# Designing a minibinder for a Bradyrhizobium UBC core domain protein

The target is a UBC core domain-containing protein from Bradyrhizobium.

Target sequence: MANANETPVPDPARGGEALERDLPLALKGRTLEEAGWCRIDALTLCVPLWSPSADFFLLRLQFHCYPEWPPSAQFVNPITKDYKLGDDDRWLPNIEAPHLRVHPNYNDQKRQLICNSTTLEFYDLRHSVEARHVWDPERHNFNHTLFTITEAMRLYYRGRQG

Starting binder sequence: MEEELEKEYKELLEKYGKGEEAEENEAVLKSIREKLEEVKKTKDPKKKKRLAEEFEVKVFYFTPPPGLYVEQQLGLL

Computed backbone of the complex, before any changes:
């Protein structure tokens, strides 16, 4: 079992097809507008998330390695729809869940990690063998990513990081 | 700037603070009002600008789905 042999690999054509397949299921009969979601391009989706105290956050999902690997998931500045380390910390939630934390700069790699097995960064940045055994593209889709993050926000939100 | 933010809040309250959705919107509308008050009492120009941006973001994203129940709206359960 070798971490180096199971690095996430982009497949944009497959990712786009899988997003088109899974998006109607995630929307549950609503349009993107009715759900408040923003489709940025064929492989990028921005999802509004409100904390229990009505603080606003924008979650950017990217599907380049999806569905073989989870979507990339990062909180971003809702004005720019990107994240600038050091400048945008107020747009990151502090979530103190047992199985989900938001790291602005994991191990000084200048990469945000939403530390849960339903995010791409969990595999791309952690290099853990156990992590690879949790995501199953035959059973999981990006709705699991959204559910895990929103439930953690609902139960364990502790304010803005910046 | 404060006059513009106050106008935006009043319009939002008129549109969504009454009727069948009023209870679902209450927490978010209160949060928006509280942010407006923070902007008005803050004197540091850089902090005041950041607070105004937070206000504008809440107003912009409030409109399509009402309230705080993202997981219910997403149908993730």
């Amino acid at each position: 079992m070798a971490n180096a042999n199971e690095t996430p690999v982009p497949d944009p054509a497959r990712g786009g097809e899988a997003l088109e397949r899974d998006l109607p299921l995630a929307l549950k009969g609503r349009t993107l507008e009715e759900a408040g979601w923003c489709r940025i391009d064929a492989l990028t989706l921005c999802v509004p998330l409100w904390s229990p105290s009505a603080d606003f956050f924008l979650l950017r999902l990217q599907f380049h390695c999806y569905p073989e690997w989870p979507p990339s998931a990062q909180f971003v500045n809702p004005i720019t729809k990107d994240y600038k380390l050091g400048d945008d910390d107020r747009w990151l939630p502090n979530i103190e869940a047992p199985h989900l934390r938001v790291h602005p700069n994991y191990n000084d790699q200048k990469r945000q990690l939403i530390c849960n097995s339903t995010t791409l960064e969990f595999y791309d940045l952690r290099h853990s063998v156990e992590a690879r055994h949790v995501w199953d593209p035959e059973r999981h889709n990006f709705n699991h990513t959204l559910f895990t993050i929103t439930e953690a926000m609902r139960l364990y939100y502790r304010g803005r990081q910046g | 700037m404060e006059e513009e933010l106050e106008k935006e809040y009043k319009e939002l309250l008129e549109k969504y603070g009454k009727g069948e959705e009023a209870e679902e919107n209450e927490a978010v509308l209160k949060s928006i009002r509280e942010k407006l008050e923070e902007v008005k009492k803050t004197k540091d120009p850089k902090k005041k600008k950041r607070l105004a941006e937070e206000f504008e973001v809440k107003v912009f994203y409030f409109t399509p789905p009402p309230g705080l129940y993202v997981e219910q709206q997403l149908g993730l359960l």

All structures and changes in binding described here are computational predictions, not experimental observations.

## Binder helices 2 and 3

What happens when the starting design, the first baseline, receives V28T/R50H?

The pair is predicted to be damaging. In helix 2, T28 still rests against target W50, as valine does, but adds a polar hydroxyl. In helix 3, H50 still touches target R90, but the backbone hydrogen bond to it disappears, and the binder shifts. Either mutation could be responsible, and neither is kept.

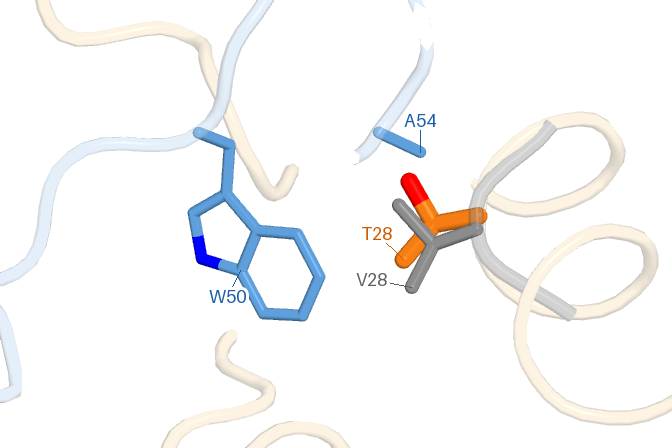
V28T near target W50 and A54, with the old side chain in gray, the new one in orange and target residues in blue. These views use one predicted model apiece and draw its polar contacts as dashes; the text goes by what most predictions agree on, which may be fewer bonds.

How does Y61F, in helix 3, compare with the baseline?

It gives a predicted loss. Phenylalanine keeps the tyrosine's contacts with target F56 and L58 and also reaches P78. The binder moves, bringing its R50 near the like-charged target R90. These contacts do not clearly explain the result, since the hydroxyl has no evident hydrogen bond to lose. Tyrosine stays.

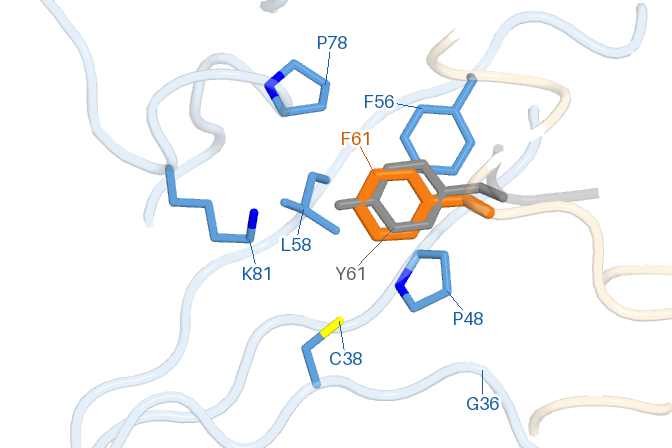
Y61F with target residues including P48, F56, L58 and P78.

What does V28A do on its own?

The model predicts a large loss. Alanine no longer reaches target W50, and the binder settles differently. Its Y69 now meets W50, but its S31 loses a hydrogen bond to the backbone of target A54, and its E54 leaves target W91. Valine's branched, nonpolar side chain probably helps seat helix 2 against the tryptophan, and it is retained.

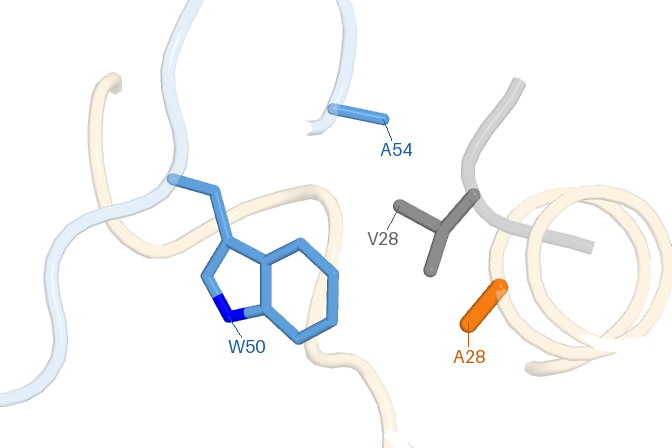
V28A with target W50 and A54.

What follows from placing two leucines in helix 3 with V57L/K58L?

This variant is predicted to be severely damaging, and the model cannot place it reliably on the target. In the baseline, V57 nestles among target F56, P78, I79 and W91, while K58 lies against W50 and hydrogen bonds to the backbone of A54. Leucine may fit the valine's niche poorly, and it lacks lysine's amino group. The two effects cannot be separated, and both mutations are dropped.

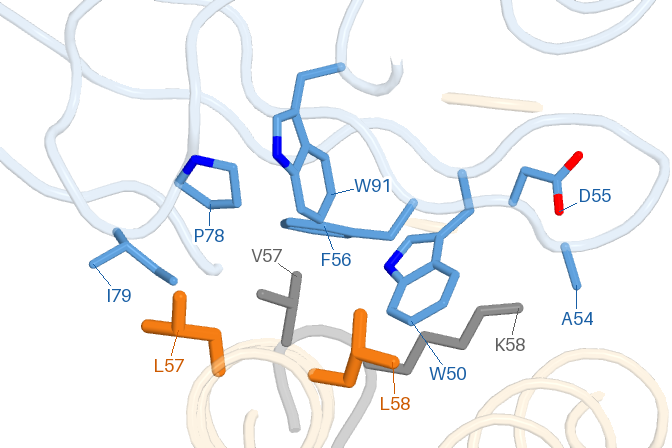
V57L/K58L with target W50, A54, D55, F56, P78, I79 and W91.

## The binder's loops and helices 3 and 4

How does the design respond to P65V, in the loop after helix 3?

The mutation is predicted to be tolerated. Proline only grazes target E34, and valine has no lasting contact, so little seems to be at stake. The binder shifts and its R50 again approaches target R90, which suggests that this proximity alone does not account for the Y61F result. With nothing gained, the baseline stands.

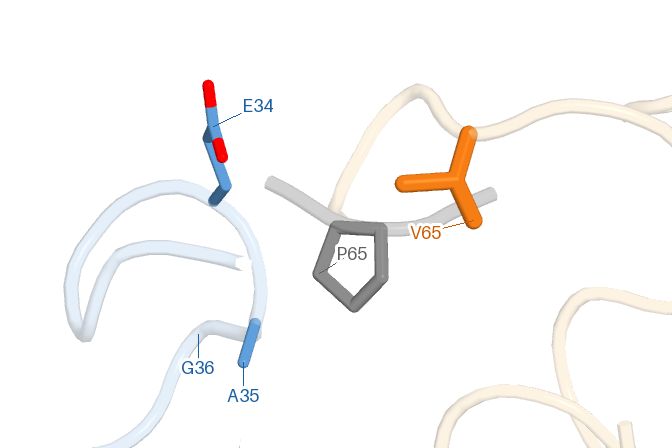
P65V with target E34, A35 and G36.

What is the effect of E53A, in helix 3?

It brings a large predicted loss, with no dependable binding arrangement. The baseline's E53 leans on target I79 and forms a salt bridge with R90. Glutamate suits that pairing because it has a nonpolar stem and a negatively charged tip. Alanine has neither the reach nor the charge, so this variant cannot show which matters more. It is discarded.

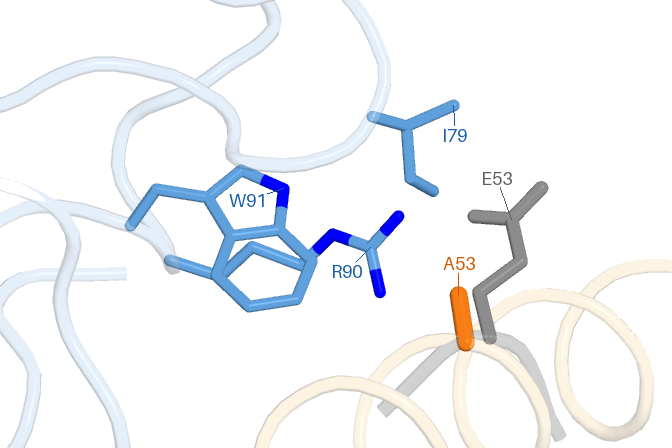
E53A laid onto the baseline's pose, with target I79, R90 and W91.

What about E71D/L76F, toward the binder's C-terminus?

Predicted binding is essentially unchanged. Position 71, in helix 4, makes no sustained target contact with either acidic residue. In the tail, L76 lies against target N143, whereas F76 just brushes target K28 as the binder repositions. The leucine's contact appears dispensable, but the variant offers no advantage and is not adopted.

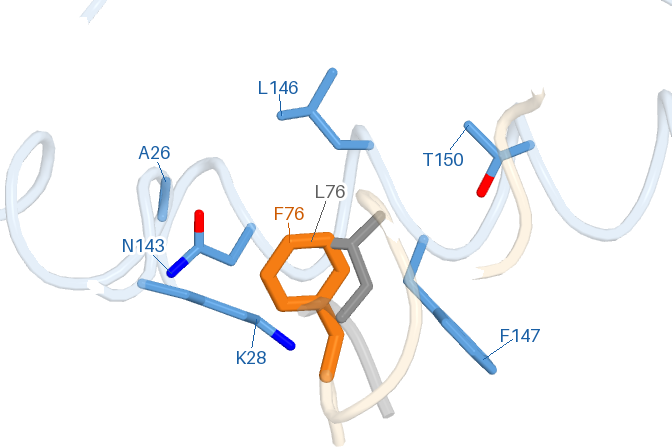
L76F with target residues including K28, N143, L146 and F147.

How does the binder fare with the charge reversal E53K?

This is predicted to be highly damaging, and the variant finds no convincing position on the target. Lysine has a long stem that could in principle cover target I79, but it replaces the salt bridge partner of target R90 with another positive charge. Length alone seems insufficient, and glutamate remains.

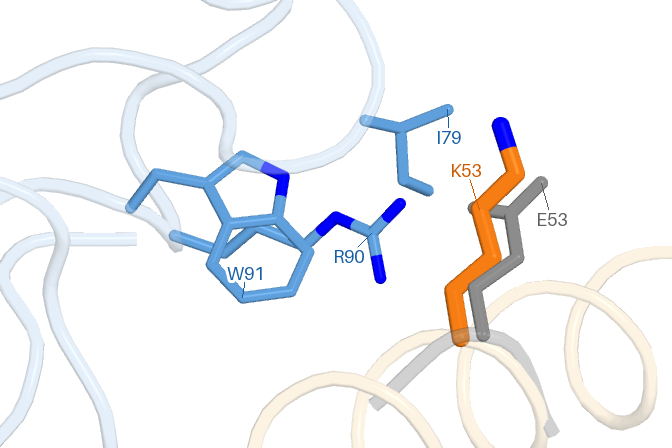
E53K laid onto the baseline's pose, with target I79, R90 and W91.

What comes of Y69F/L74R, both in helix 4?

The pair is predicted to be advantageous and becomes the new baseline. Neither original residue holds a steady target contact. F69 now sits against target W50 and A54, while R74 remains uninvolved. As the binder shifts, its L68 meets target P48, its Q72 hydrogen bonds to the P48 backbone, and its E71 forms a salt bridge with target R30.

Removing the hydroxyl may let the ring settle more easily on a nonpolar surface, drawing helix 4 in. Arginine could also help indirectly, however, and neither mutation is tested alone.

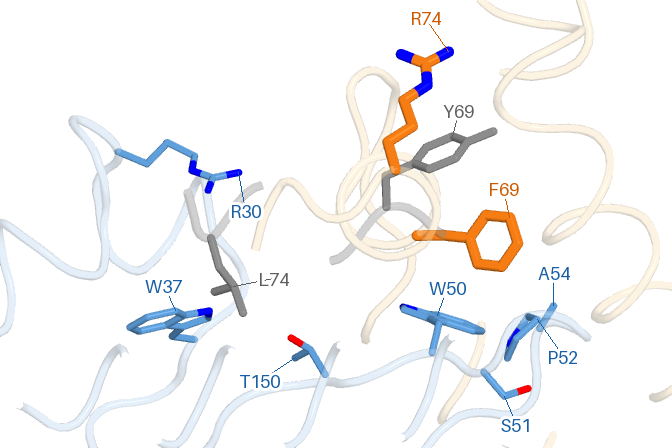
Y69F/L74R with target residues including R30, W50, P52 and A54.

What does E53L do to this baseline?

The result is a large predicted loss, and the complex cannot be modelled with any certainty. Leucine might seem a natural neighbor for target I79, but it cannot replace the salt bridge to target R90. Together with alanine and lysine, it points to negative charge as the likely requirement. The mutation is rejected.

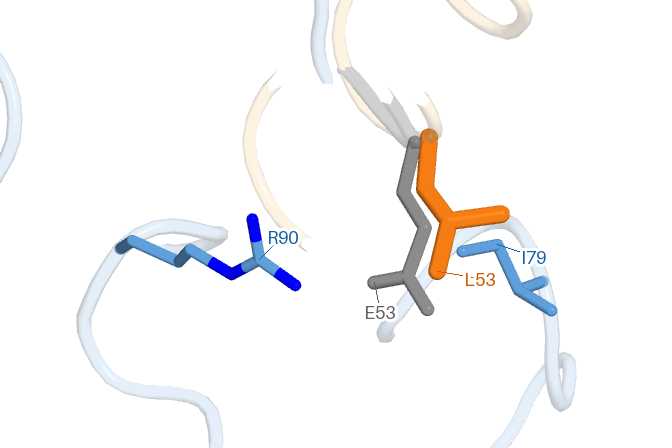
E53L laid onto the baseline's pose, with target I79 and R90.

## Binder helix 3 and the loop that follows

What happens with K58M, in helix 3?

It is predicted to be damaging and is not kept. Methionine preserves the contact with target W50 and adds one with F56, but the hydrogen bond to the A54 backbone is gone. Although binder S31 now rests on target A54, binder R50 loses its hold on target R90, and E53 loses its salt bridge there. Lysine's amino group may help align the whole helix, a role that extra nonpolar contact does not appear to fill.

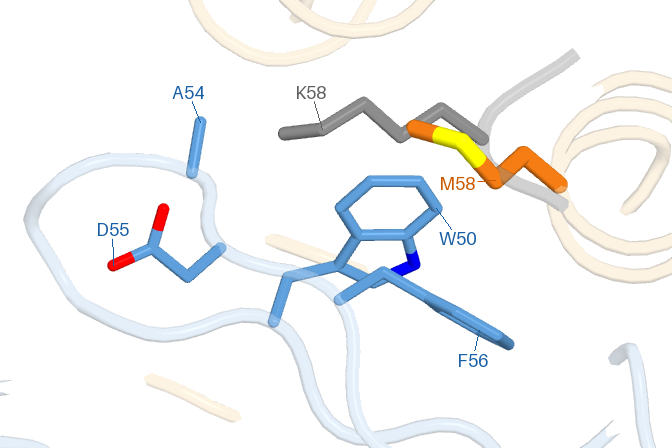
K58M with target W50, A54, D55 and F56.

How does the loop mutation P64M turn out?

It yields a large predicted gain and joins Y69F/L74R in the baseline. Proline has no persistent target contact, and methionine only skims target G36, so the main changes lie elsewhere. Binder F62 now meets target W50, P65 settles against target E34, and L68 moves from target P48 to A35. Binder Y61 also leaves P48, and the salt bridge from E71 to target R30 is lost.

Proline restricts the backbone, so replacing it plausibly lets the loop and its neighbors fit the target better. Whether methionine in particular is needed remains unknown.

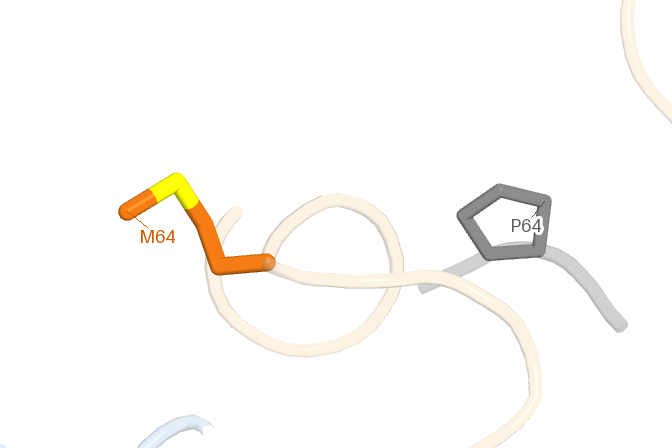
P64M, with the previous binder laid onto the new pose and no target residue close enough to be drawn.

What does K58M do now that M64 is in place?

This time the predicted loss is large. In this baseline, K58 has a salt bridge with target D55 as well as its W50 contact and its hydrogen bond to A54. Methionine retains only the W50 contact. Binder R50 also loses its backbone hydrogen bond to target R90, and L77 parts from target V47. Lysine stays, and its additional charge pairing may explain why removing it costs more here.

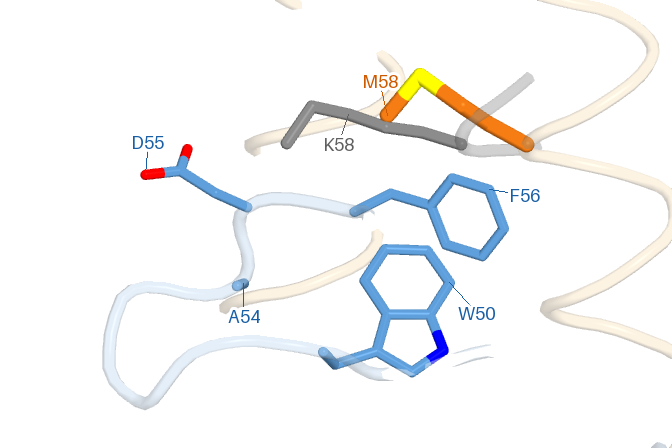
K58M in the M64 baseline, with target W50, A54, D55 and F56.

## Across the binder's helices

What is the outcome of E24D/E53L, spanning helices 2 and 3?

The combination is predicted to be very damaging, leaving the binder's placement unresolved. E24 has no stable contact with the target, whereas E53 still engages target I79 and R90. Since E53L alone behaves the same way in the previous baseline, the missing glutamate at 53 is the likely cause. Neither mutation is carried forward.

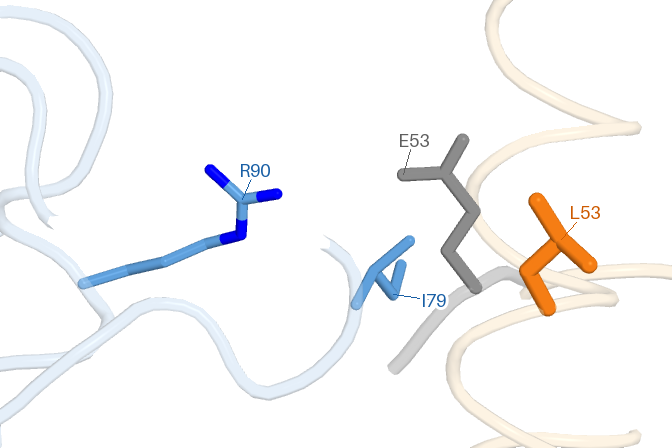
E53L from E24D/E53L, with target I79 and R90.

And what of E53L/V70K, spanning helices 3 and 4?

This too is a large predicted loss, without a trustworthy model of the complex, and it is set aside. V70 does not consistently touch the target, while leucine at 53 again removes the partner of target R90. The lysine provides no rescue, and any effect of its own is hidden.

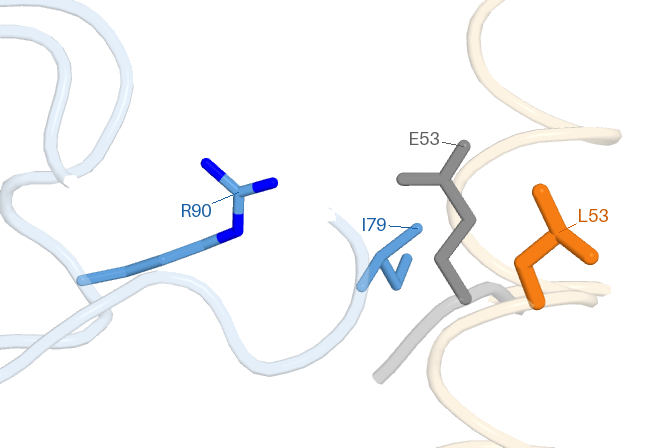
E53L from E53L/V70K, with target I79 and R90.

How does E8I, in helix 1, affect the design?

It is predicted to be tolerated. Neither glutamate nor isoleucine engages the target, which probably explains why swapping a charged side chain for a nonpolar one makes so little difference. The baseline keeps E8.

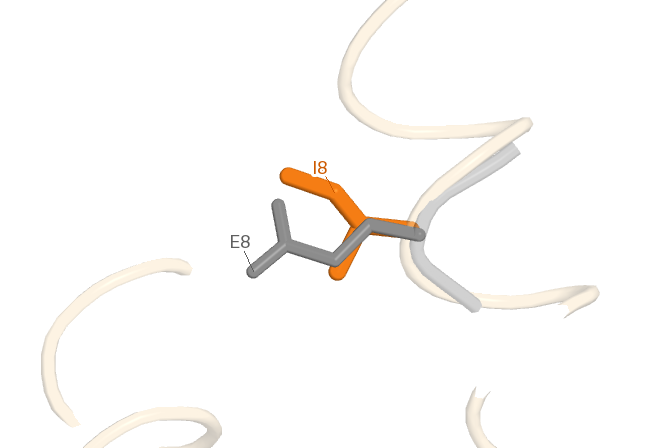
E8I, with no target residue close enough to be drawn.

What does E34K do in the binder's helix 2?

The prediction is neutral, and the baseline is unchanged. Neither side chain makes a regular target contact, so this charge reversal breaks no salt bridge across the interface. Binder L77 does lose touch with target V47, suggesting that this tail contact contributes little by itself.

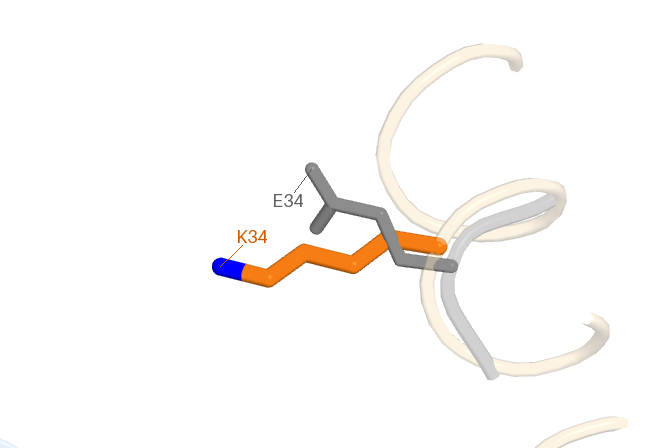
Binder E34K, with no target residue close enough to be drawn.

Where does K58D/F69L leave the design?

It is predicted to be strongly damaging, and no credible bound arrangement emerges. Aspartate puts a short, negative side chain where lysine pairs with target D55. Leucine removes the aromatic ring that covers target W50, P52 and A54. The K58M results make position 58 a likely contributor, but the share due to F69L is unknown. Both are dropped.

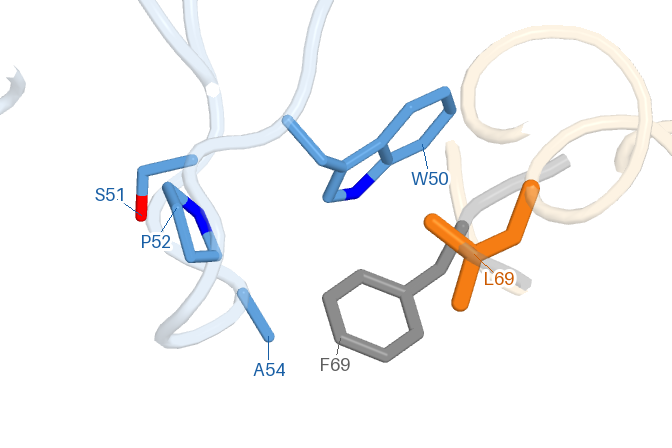
F69L from K58D/F69L, with target W50, S51, P52 and A54.

What happens when E53K is made in the current baseline?

A large predicted loss follows, again with no reliable placement. The mutation removes the salt bridge to target R90 and would probably repel that arginine. The added contacts around the binder's loop and helix 4 do not appear to compensate, so E53 stays.

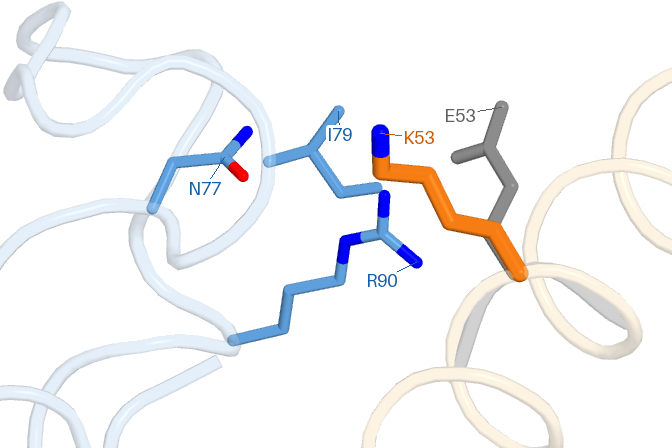
E53K laid onto the current baseline's pose, with target N77, I79 and R90.

## What this target wants from a binder

The best design carries P64M/Y69F/L74R. It shows a large predicted gain over the start, and its interface is modelled with confidence.

Final binder sequence: MEEELEKEYKELLEKYGKGEEAEENEAVLKSIREKLEEVKKTKDPKKKKRLAEEFEVKVFYFTMPPGLFVEQQRGLL

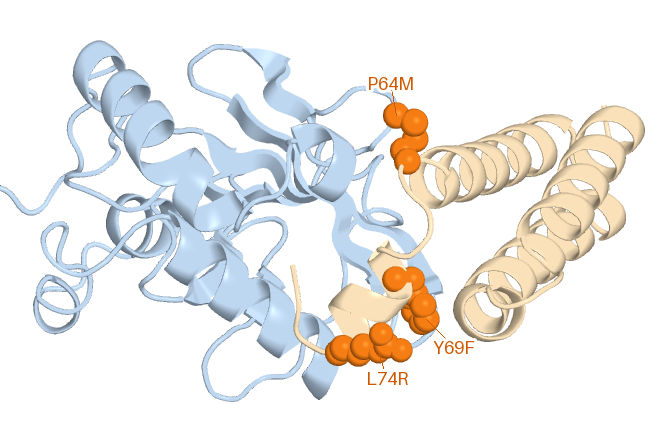
The final complex, with the target in pale blue, the binder in pale orange and side chains that differ from the start as orange spheres.

The predictions favor complementary charges on binder helix 3. Position 53 calls for glutamate facing target R90, which binder E54 also pairs with and R50 holds through a backbone hydrogen bond. Position 58 calls for lysine, which lies along target W50 and reaches both D55 and the A54 backbone.

They also favor nonpolar cover for target W50, supplied by binder V28, F62 and F69. Nearby, binder V57 sits among target F56, P78, I79 and W91, though it is never varied alone, and tyrosine is preferred to phenylalanine at 61. Methionine is favored over proline at 64, probably because it lets the loop adjust. F69 and R74 are supported only as a pair. In the final model, binder Q72 and Q73 add hydrogen bonds to the target backbone at P48, W50 and S51.

The changes to avoid, according to these predictions, are removing or reversing the charge at 53 or 58 and shrinking V28 to alanine. Binder positions 8, 34, 65, 71 and 76 accept the substitutions tried, but with no predicted benefit.